Minibinder variants against translation initiation factor IF-1

The target is translation initiation factor IF-1 from the Parcubacteria group.

Target sequence: MKPPFVPPYARQAQGPNKPGELSGVVTETLPNTMFRVDVGDKVILTYLSGKMRVHKIKVMIGDRVVLELDQYGERGRIVRRM

Starting binder sequence: PKEKERMVRELFEQAERFVRENPQYRDIRDALVAAGLRAKTYKEARRRMVDIMKRMAREKGLSEDKAFEGASYLIAAMEDIFDMKEEEAAANQ

Predicted structure:
């Protein structure tokens, strides 16, 4: 059912996205570690995952990121930087 | 692990500051905390919290984006809380 967990901070640069994840490009940084991400057909309001906050991963405009959408497809959680 | 504990404390403090500056979101914050702590997994907590945030903001006529800003602190804190619970359970086996 669910894929095995692989820590995103270790080796995410070249791997494919896991099921249930999608990628996009950061277009705007917002306060409180929120970001707008263009996923091709829309721009999604997102927040940085706790794991990325703990490992102090910096996300900037132009970065490609992997995110998970909420159940409504409206907002997202950034789980790693590509 | 000490860094996760500090981050969780900071995230709850940020959520509290958000509610002080935006008191109309206090009931939503309280419902989110309750839902997160009752969930059995992080994904369940996140799903319930997003659902509650969206429904309550609509019922109260509040901005969903502003509610999301406040909720994001708690959702991130729940990720760290569930990670720490899993680490503790593994260490105690």
């Amino acid at each position: 059912m669910k894929p095995p967990f692989v820590p995103p901070y270790a080796r995410q640069a070249q791997g494919p996205n896991k099921p249930g994840e999608l990628s996009g490009v950061v277009t705007e940084t917002l306060p409180n570690t929120m970001f707008r991400v263009d996923v091709g057909d829309k721009v999604i309001l997102t927040y940085l995952s706790g794991k990325m906050r703990v490992h102090k991963i910096k996300v900037m405009i132009g970065d490609r990121v992997v995110l998970e959408l909420d159940q409504y497809g409206e907002r997202g959680r950034i789980v790693r930087r590509m | 692990p000490k860094e996760k504990e500090r981050m969780v404390r900071e995230l709850f403090e940020q959520a509290e500051r958000f509610v002080r500056e935006n008191p109309q979101y206090r009931d939503i914050r309280d419902a989110l905390v309750a839902a997160g702590l009752r969930a059995k997994t992080y994904k369940e907590a996140r799903r319930r919290m997003v659902d509650i945030m969206k429904r309550m903001a609509r019922e109260k006529g509040l901005s969903e984006d502003k509610a999301f800003e406040g909720a994001s602190y708690l959702i991130a804190a729940m990720e760290d809380i569930f990670d720490m619970k899993e680490e503790e359970a593994a260490a105690n086996q």

All structures and binding outcomes described here come from computational prediction, and none has been measured.

The first variant carries V50I in binder helix 3. The starting design, which is the initial reference, has no reliable placement on the target, so no contacts can be assigned to Val50. The variant scores about level with it, and the mutation is not kept. Ile50 lies against target Asp70, Gln71 and Tyr72, but its extra methyl group brings no evident benefit in this background.

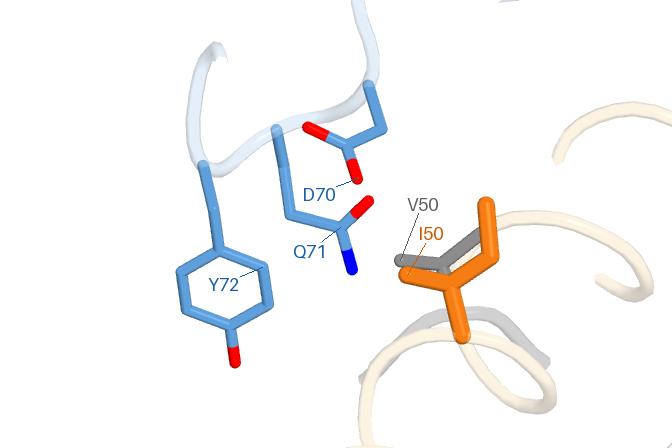
Binder mutation V50I, with the old side chain in gray, the new one in orange, and target Asp70, Gln71 and Tyr72 in blue. Here and below, any dashes link polar atoms that lie close in one sampled model; a bond that most other predictions lack is treated as absent in the text.

Y73L, in binder helix 4, is also made in the starting design, so the partners of Tyr73 are likewise unknown. This variant scores far above the start and becomes the reference. Leu73 rests against Asn32 in a target loop, where a compact aliphatic side chain may fit more easily than an aromatic ring.

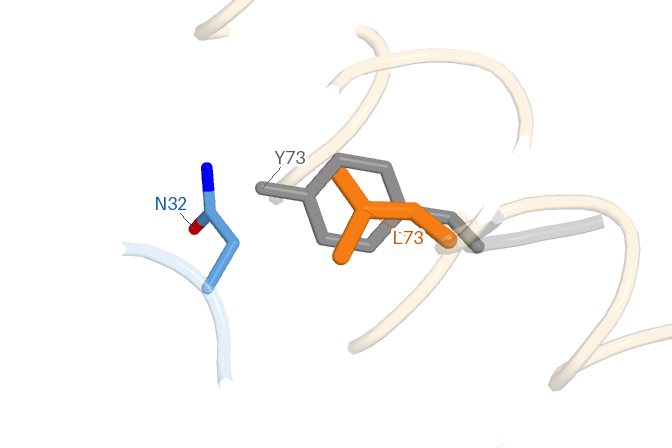
Binder mutation Y73L beside target Asn32.

E79T replaces a helix 4 glutamate that touches target Gly50, hydrogen bonds to its backbone and forms a salt bridge with target Arg77. The mutation is predicted to weaken binding and is dropped. Thr79 contacts target Gly50 and Lys51 but makes neither polar interaction, and binder Arg47 no longer packs against target Gln71. A short, neutral side chain probably cannot stand in for the carboxylate.

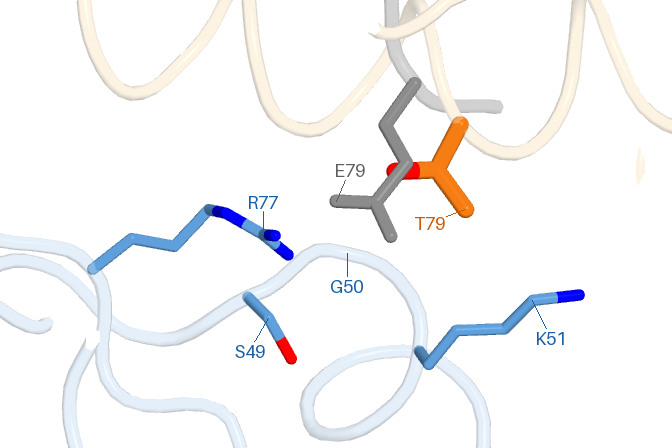
Binder mutation E79T with target Ser49, Gly50, Lys51 and Arg77.

V50I+D83E changes binder Val50, which now sits against target Asp70, Gln71 and Tyr72, and Asp83 in helix 4, which only grazes target Lys51. The pair outperforms the reference in silico, and both mutations are carried forward with Y73L. Ile50 keeps the same neighbors, while Glu83 forms a salt bridge with Lys51. The longer reach of glutamate is a plausible explanation, but D83E is not tested alone, so the gain cannot be assigned to either mutation.

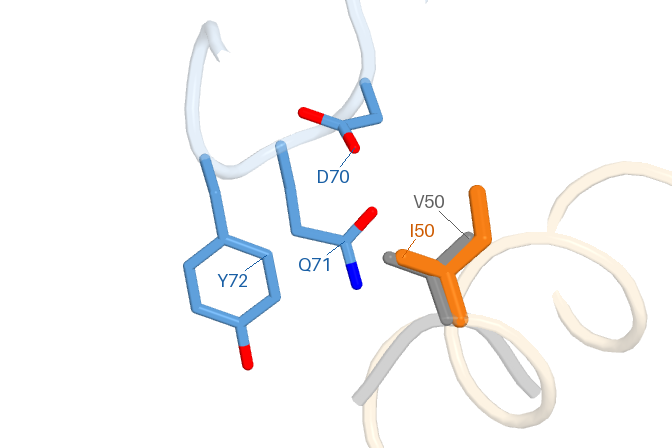
Binder mutation V50I against target Asp70, Gln71 and Tyr72.

L73W puts tryptophan in place of the binder leucine that touches target Asn32. The result is a far poorer predicted binder, and leucine stays. Trp73 still meets Asn32, but helix 1 loses contacts: binder Glu3 with target Lys56, binder Lys4 with target Val54, and binder Leu11 with target Arg53. The large ring may shift the binder enough to loosen another part of the interface.

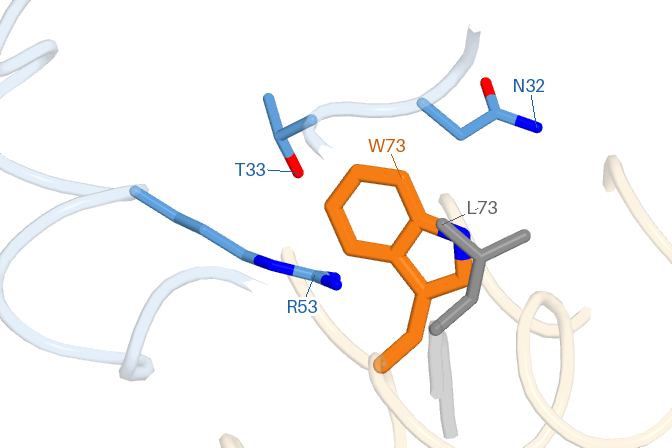
Binder mutation L73W with target Asn32, Thr33 and Arg53.

M7Q+F68Q alters two hydrophobic binder residues. Met7 in helix 1 lies on target Arg53 and Val54, and Phe68 in helix 4 nestles among target Met34, Leu45, Thr46, Tyr47 and Arg75. The variant scores far below the reference and is set aside. It has no dependable bound arrangement. Polar glutamines are probably poor substitutes for this nonpolar packing, although the two effects cannot be separated.

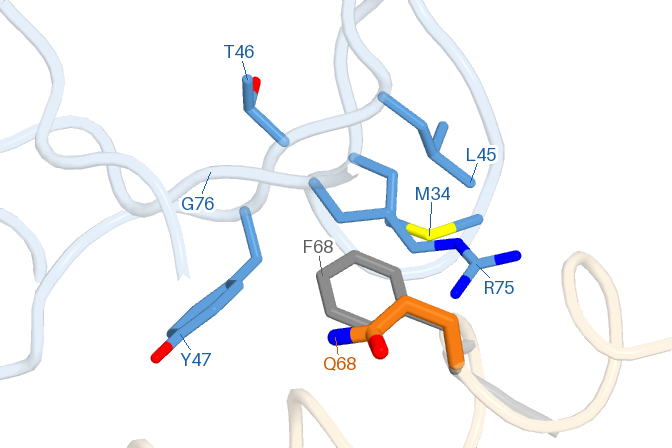
Binder mutation F68Q, overlaid on the reference pose, with target Met34, Leu45, Thr46, Tyr47 and Arg75.

Y42W+D65L changes Tyr42 in binder helix 3, which brushes target Tyr47 and Arg77, and Asp65 in helix 4, which contacts target Leu45 and pairs with the charge of target Arg75. The variant is expected to be a much weaker binder, so neither mutation is kept. Its position on the target is uncertain. Loss of the salt bridge, extra bulk at position 42, or both could be responsible.

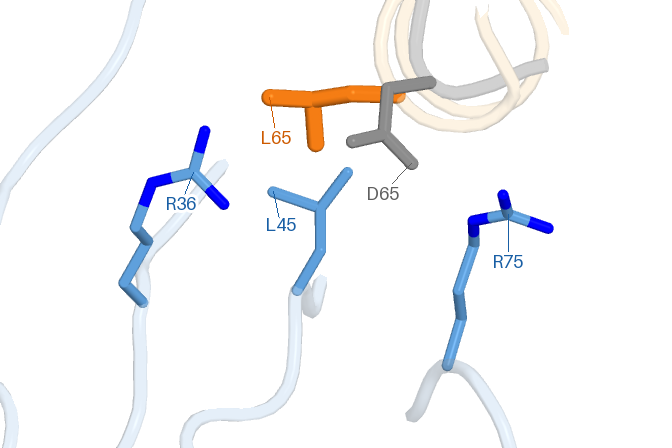
Binder mutation D65L, overlaid on the reference pose, with target Arg36, Leu45 and Arg75.

S72D replaces a small helix 4 residue that sits against target Tyr47. This single mutation is predicted to weaken binding greatly and is discarded. No reliable complex emerges, so the contacts of Asp72 are unknown. A likely cause is the cost of pressing a larger, charged group against an aromatic ring, away from water.

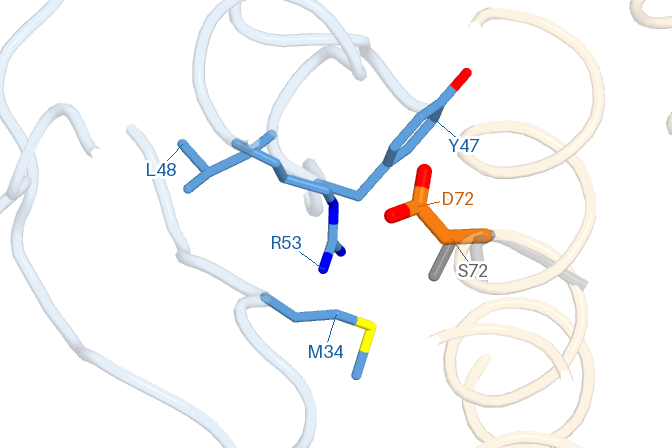
Binder mutation S72D, overlaid on the reference pose, with target Met34, Tyr47, Leu48 and Arg53.

K4I+F68M changes Lys4 in binder helix 1, which leans on target Val54, and binder Phe68, in its site among target Met34, Leu45, Thr46, Tyr47 and Arg75. The pair underperforms in silico by a wide margin and is not retained. Ile4 hardly reaches Val54, Met68 misses Leu45 and Thr46, and binder Leu11 comes away from target Arg53. Methionine may fill the site less completely than a flat ring, though K4I may also contribute.

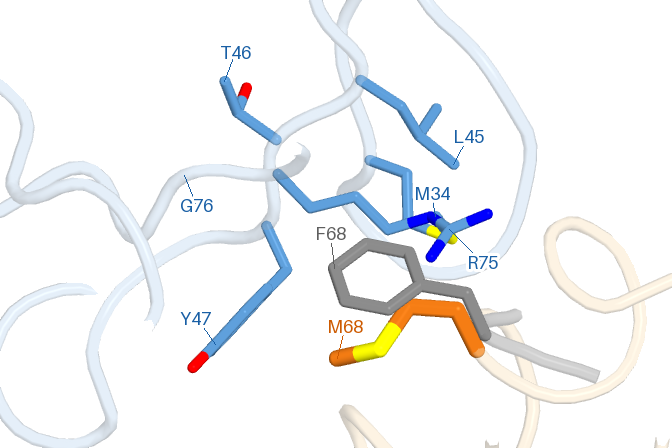
Binder mutation F68M with target Met34, Leu45, Thr46, Tyr47 and Arg75.

F68W+S72D alters the same binder phenylalanine along with Ser72, one turn away, both of which touch target Tyr47. The variant scores far below the reference, which stands. It cannot be placed on the target with confidence. Since S72D alone has a similar effect, the result says little about tryptophan at position 68.

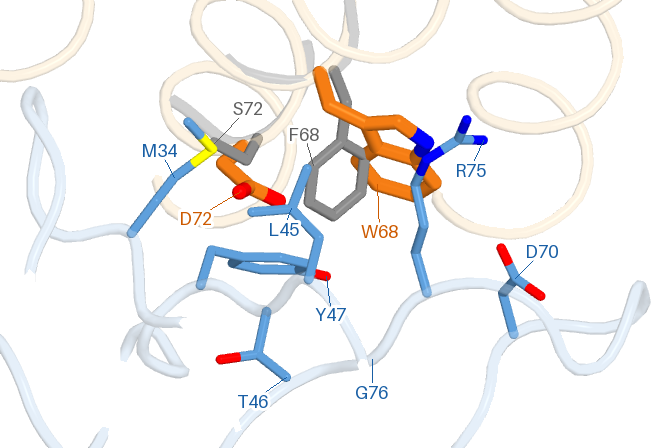
Binder mutations F68W+S72D, overlaid on the reference pose, with target Met34, Leu45, Tyr47, Asp70 and Arg75.

L11W enlarges the helix 1 leucine that rests on target Arg53. This makes a much poorer predicted binder, and Leu11 is retained. Trp11 still touches Arg53, but binder Lys4, Ala76 and Glu79 lose their packing with target Val54, Arg53 and Ser49, respectively. As at position 73, the added bulk appears to disturb the fit elsewhere.

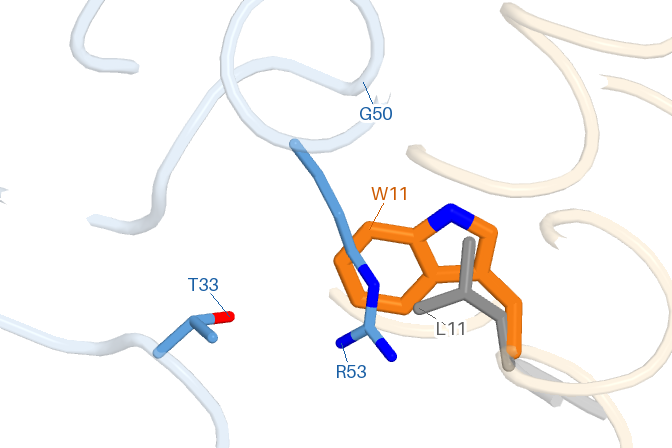
Binder mutation L11W with target Thr33, Gly50 and Arg53.

E69D+E83R changes two glutamates in binder helix 4. Glu69 hydrogen bonds to target Asn32 and lies against both it and target Met34, while Glu83 has the salt bridge to target Lys51. Together the mutations are predicted to weaken binding sharply, and both are dropped. The variant has no well-defined pose. Aspartate may be too short to reach Asn32, and arginine may repel Lys51, but neither effect is isolated.

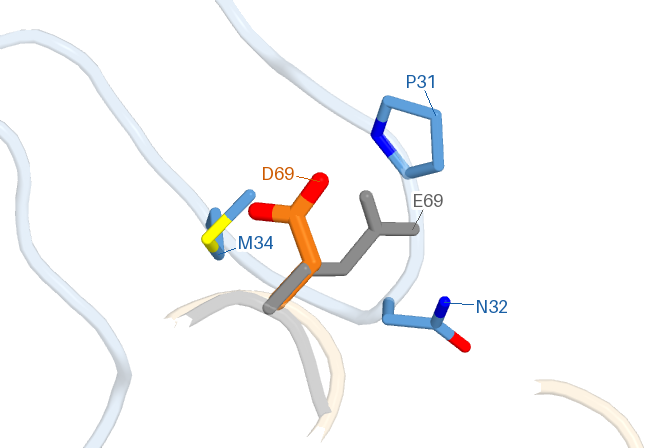
Binder mutation E69D, overlaid on the reference pose, with target Pro31, Asn32 and Met34.

I50R+K54V alters binder helix 3. Ile50 contacts target Asp70, Gln71 and Tyr72, and Lys54 lies along that tyrosine and forms a salt bridge with target Glu74, close to the like charge of target Arg75. The variant scores far below the reference and is rejected. Its placement is unreliable. Arginine may fit poorly against the loop, and valine cannot keep the salt bridge, so either change could matter.

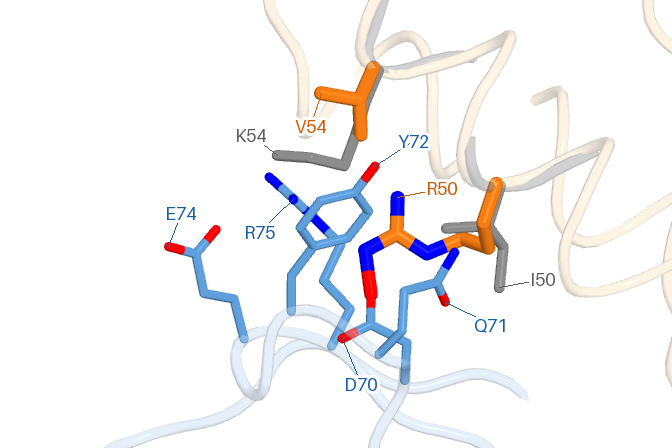
Binder mutations I50R+K54V with target Asp70, Gln71, Tyr72, Glu74 and Arg75.

Y42F removes the hydroxyl from binder Tyr42, which has only glancing contact with target Tyr47 and Arg77. The variant is expected to be a stronger binder and becomes the reference, adding Y42F to V50I+Y73L+D83E. Phe42 packs against Arg77, binder Arg46 gains hydrogen bonds to the backbone of target Glu68 and Leu69, and binder Asp80 now meets target Gly50. Losing the hydroxyl probably lets helix 3 settle closer to the target.

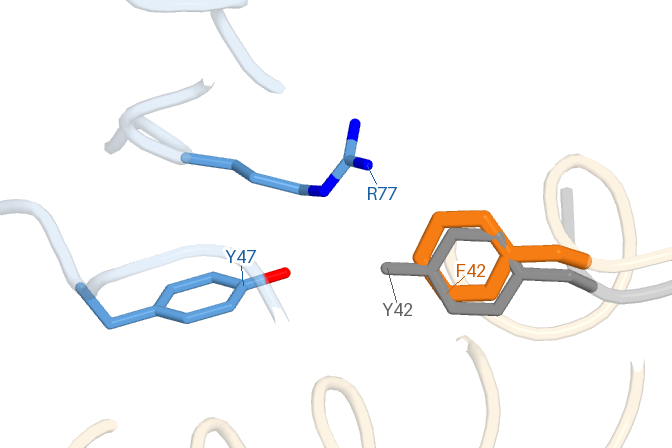
Binder mutation Y42F with target Tyr47 and Arg77.

I50K places lysine where binder Ile50 meets target Asp70, Gln71 and Tyr72. It underperforms heavily in silico, and isoleucine stays. No trustworthy pose results, despite the prospect of pairing with Asp70. Taken with the valine and arginine variants, this suggests that the loop favors compact hydrophobic packing here over a long, charged side chain.

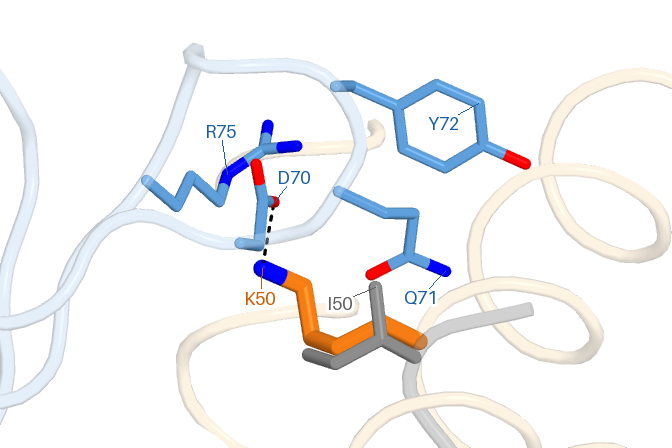
Binder mutation I50K, overlaid on the reference pose, with target Asp70, Gln71, Tyr72 and Arg75.

L73Y restores the starting tyrosine where binder Leu73 touches target Asn32. The variant is a far poorer predicted binder and is not kept. Tyr73 both contacts Asn32 and hydrogen bonds to it, yet binder Lys4 leaves target Val54 and binder Arg46 loses its bond to the backbone of target Leu69. Binder Lys54 also moves away from the like charge of target Arg75. As with tryptophan, a bulky ring here seems to cost more across the interface than it gains locally.

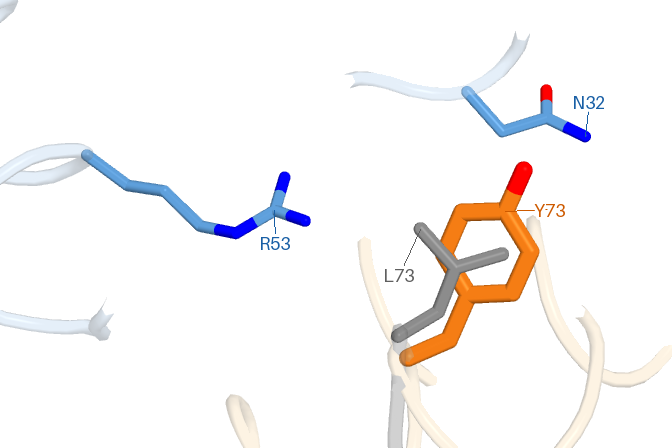
Binder mutation L73Y with target Asn32 and Arg53.

The best design overall is Y42F+V50I+Y73L+D83E, which scores far above the start and has a confidently predicted interface.

Final binder sequence: PKEKERMVRELFEQAERFVRENPQYRDIRDALVAAGLRAKTFKEARRRMIDIMKRMAREKGLSEDKAFEGASLLIAAMEDIFEMKEEEAAANQ

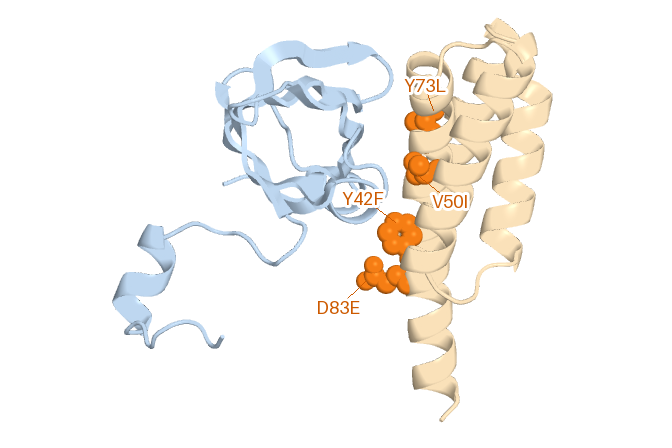
The final complex, with the target in pale blue, the binder in pale orange, and side chains that differ from the start as orange spheres.

The predictions favor a binder whose helix 4 carries the center of the interface. It presents phenylalanine at 68 to the patch around target Met34, Leu45 and Tyr47, a small neutral residue at 72 to Tyr47, and leucine at 73 to target Asn32. Acidic residues flank these. Binder Glu79, which engages target Arg77 and the backbone of Gly50 and Lys51, has the most direct support. Binder Asp65, Glu69 and Glu83, like Phe68, are supported only by paired mutations, and the Glu83 salt bridge is not seen in the final model.

In helix 3, the predictions favor phenylalanine at 42 against target Arg77 and a branched hydrophobic residue at 50 against the target loop from Asp70 to Tyr72, with binder Arg46 and Lys54 supplying salt bridges. In helix 1, Met7 and Leu11 provide moderately sized nonpolar cover for target Arg53 and Val54. The changes to avoid are bulky aromatics at binder positions 11 and 73, aspartate at 72, a positive charge at 50, and loss of the carboxylate at 79.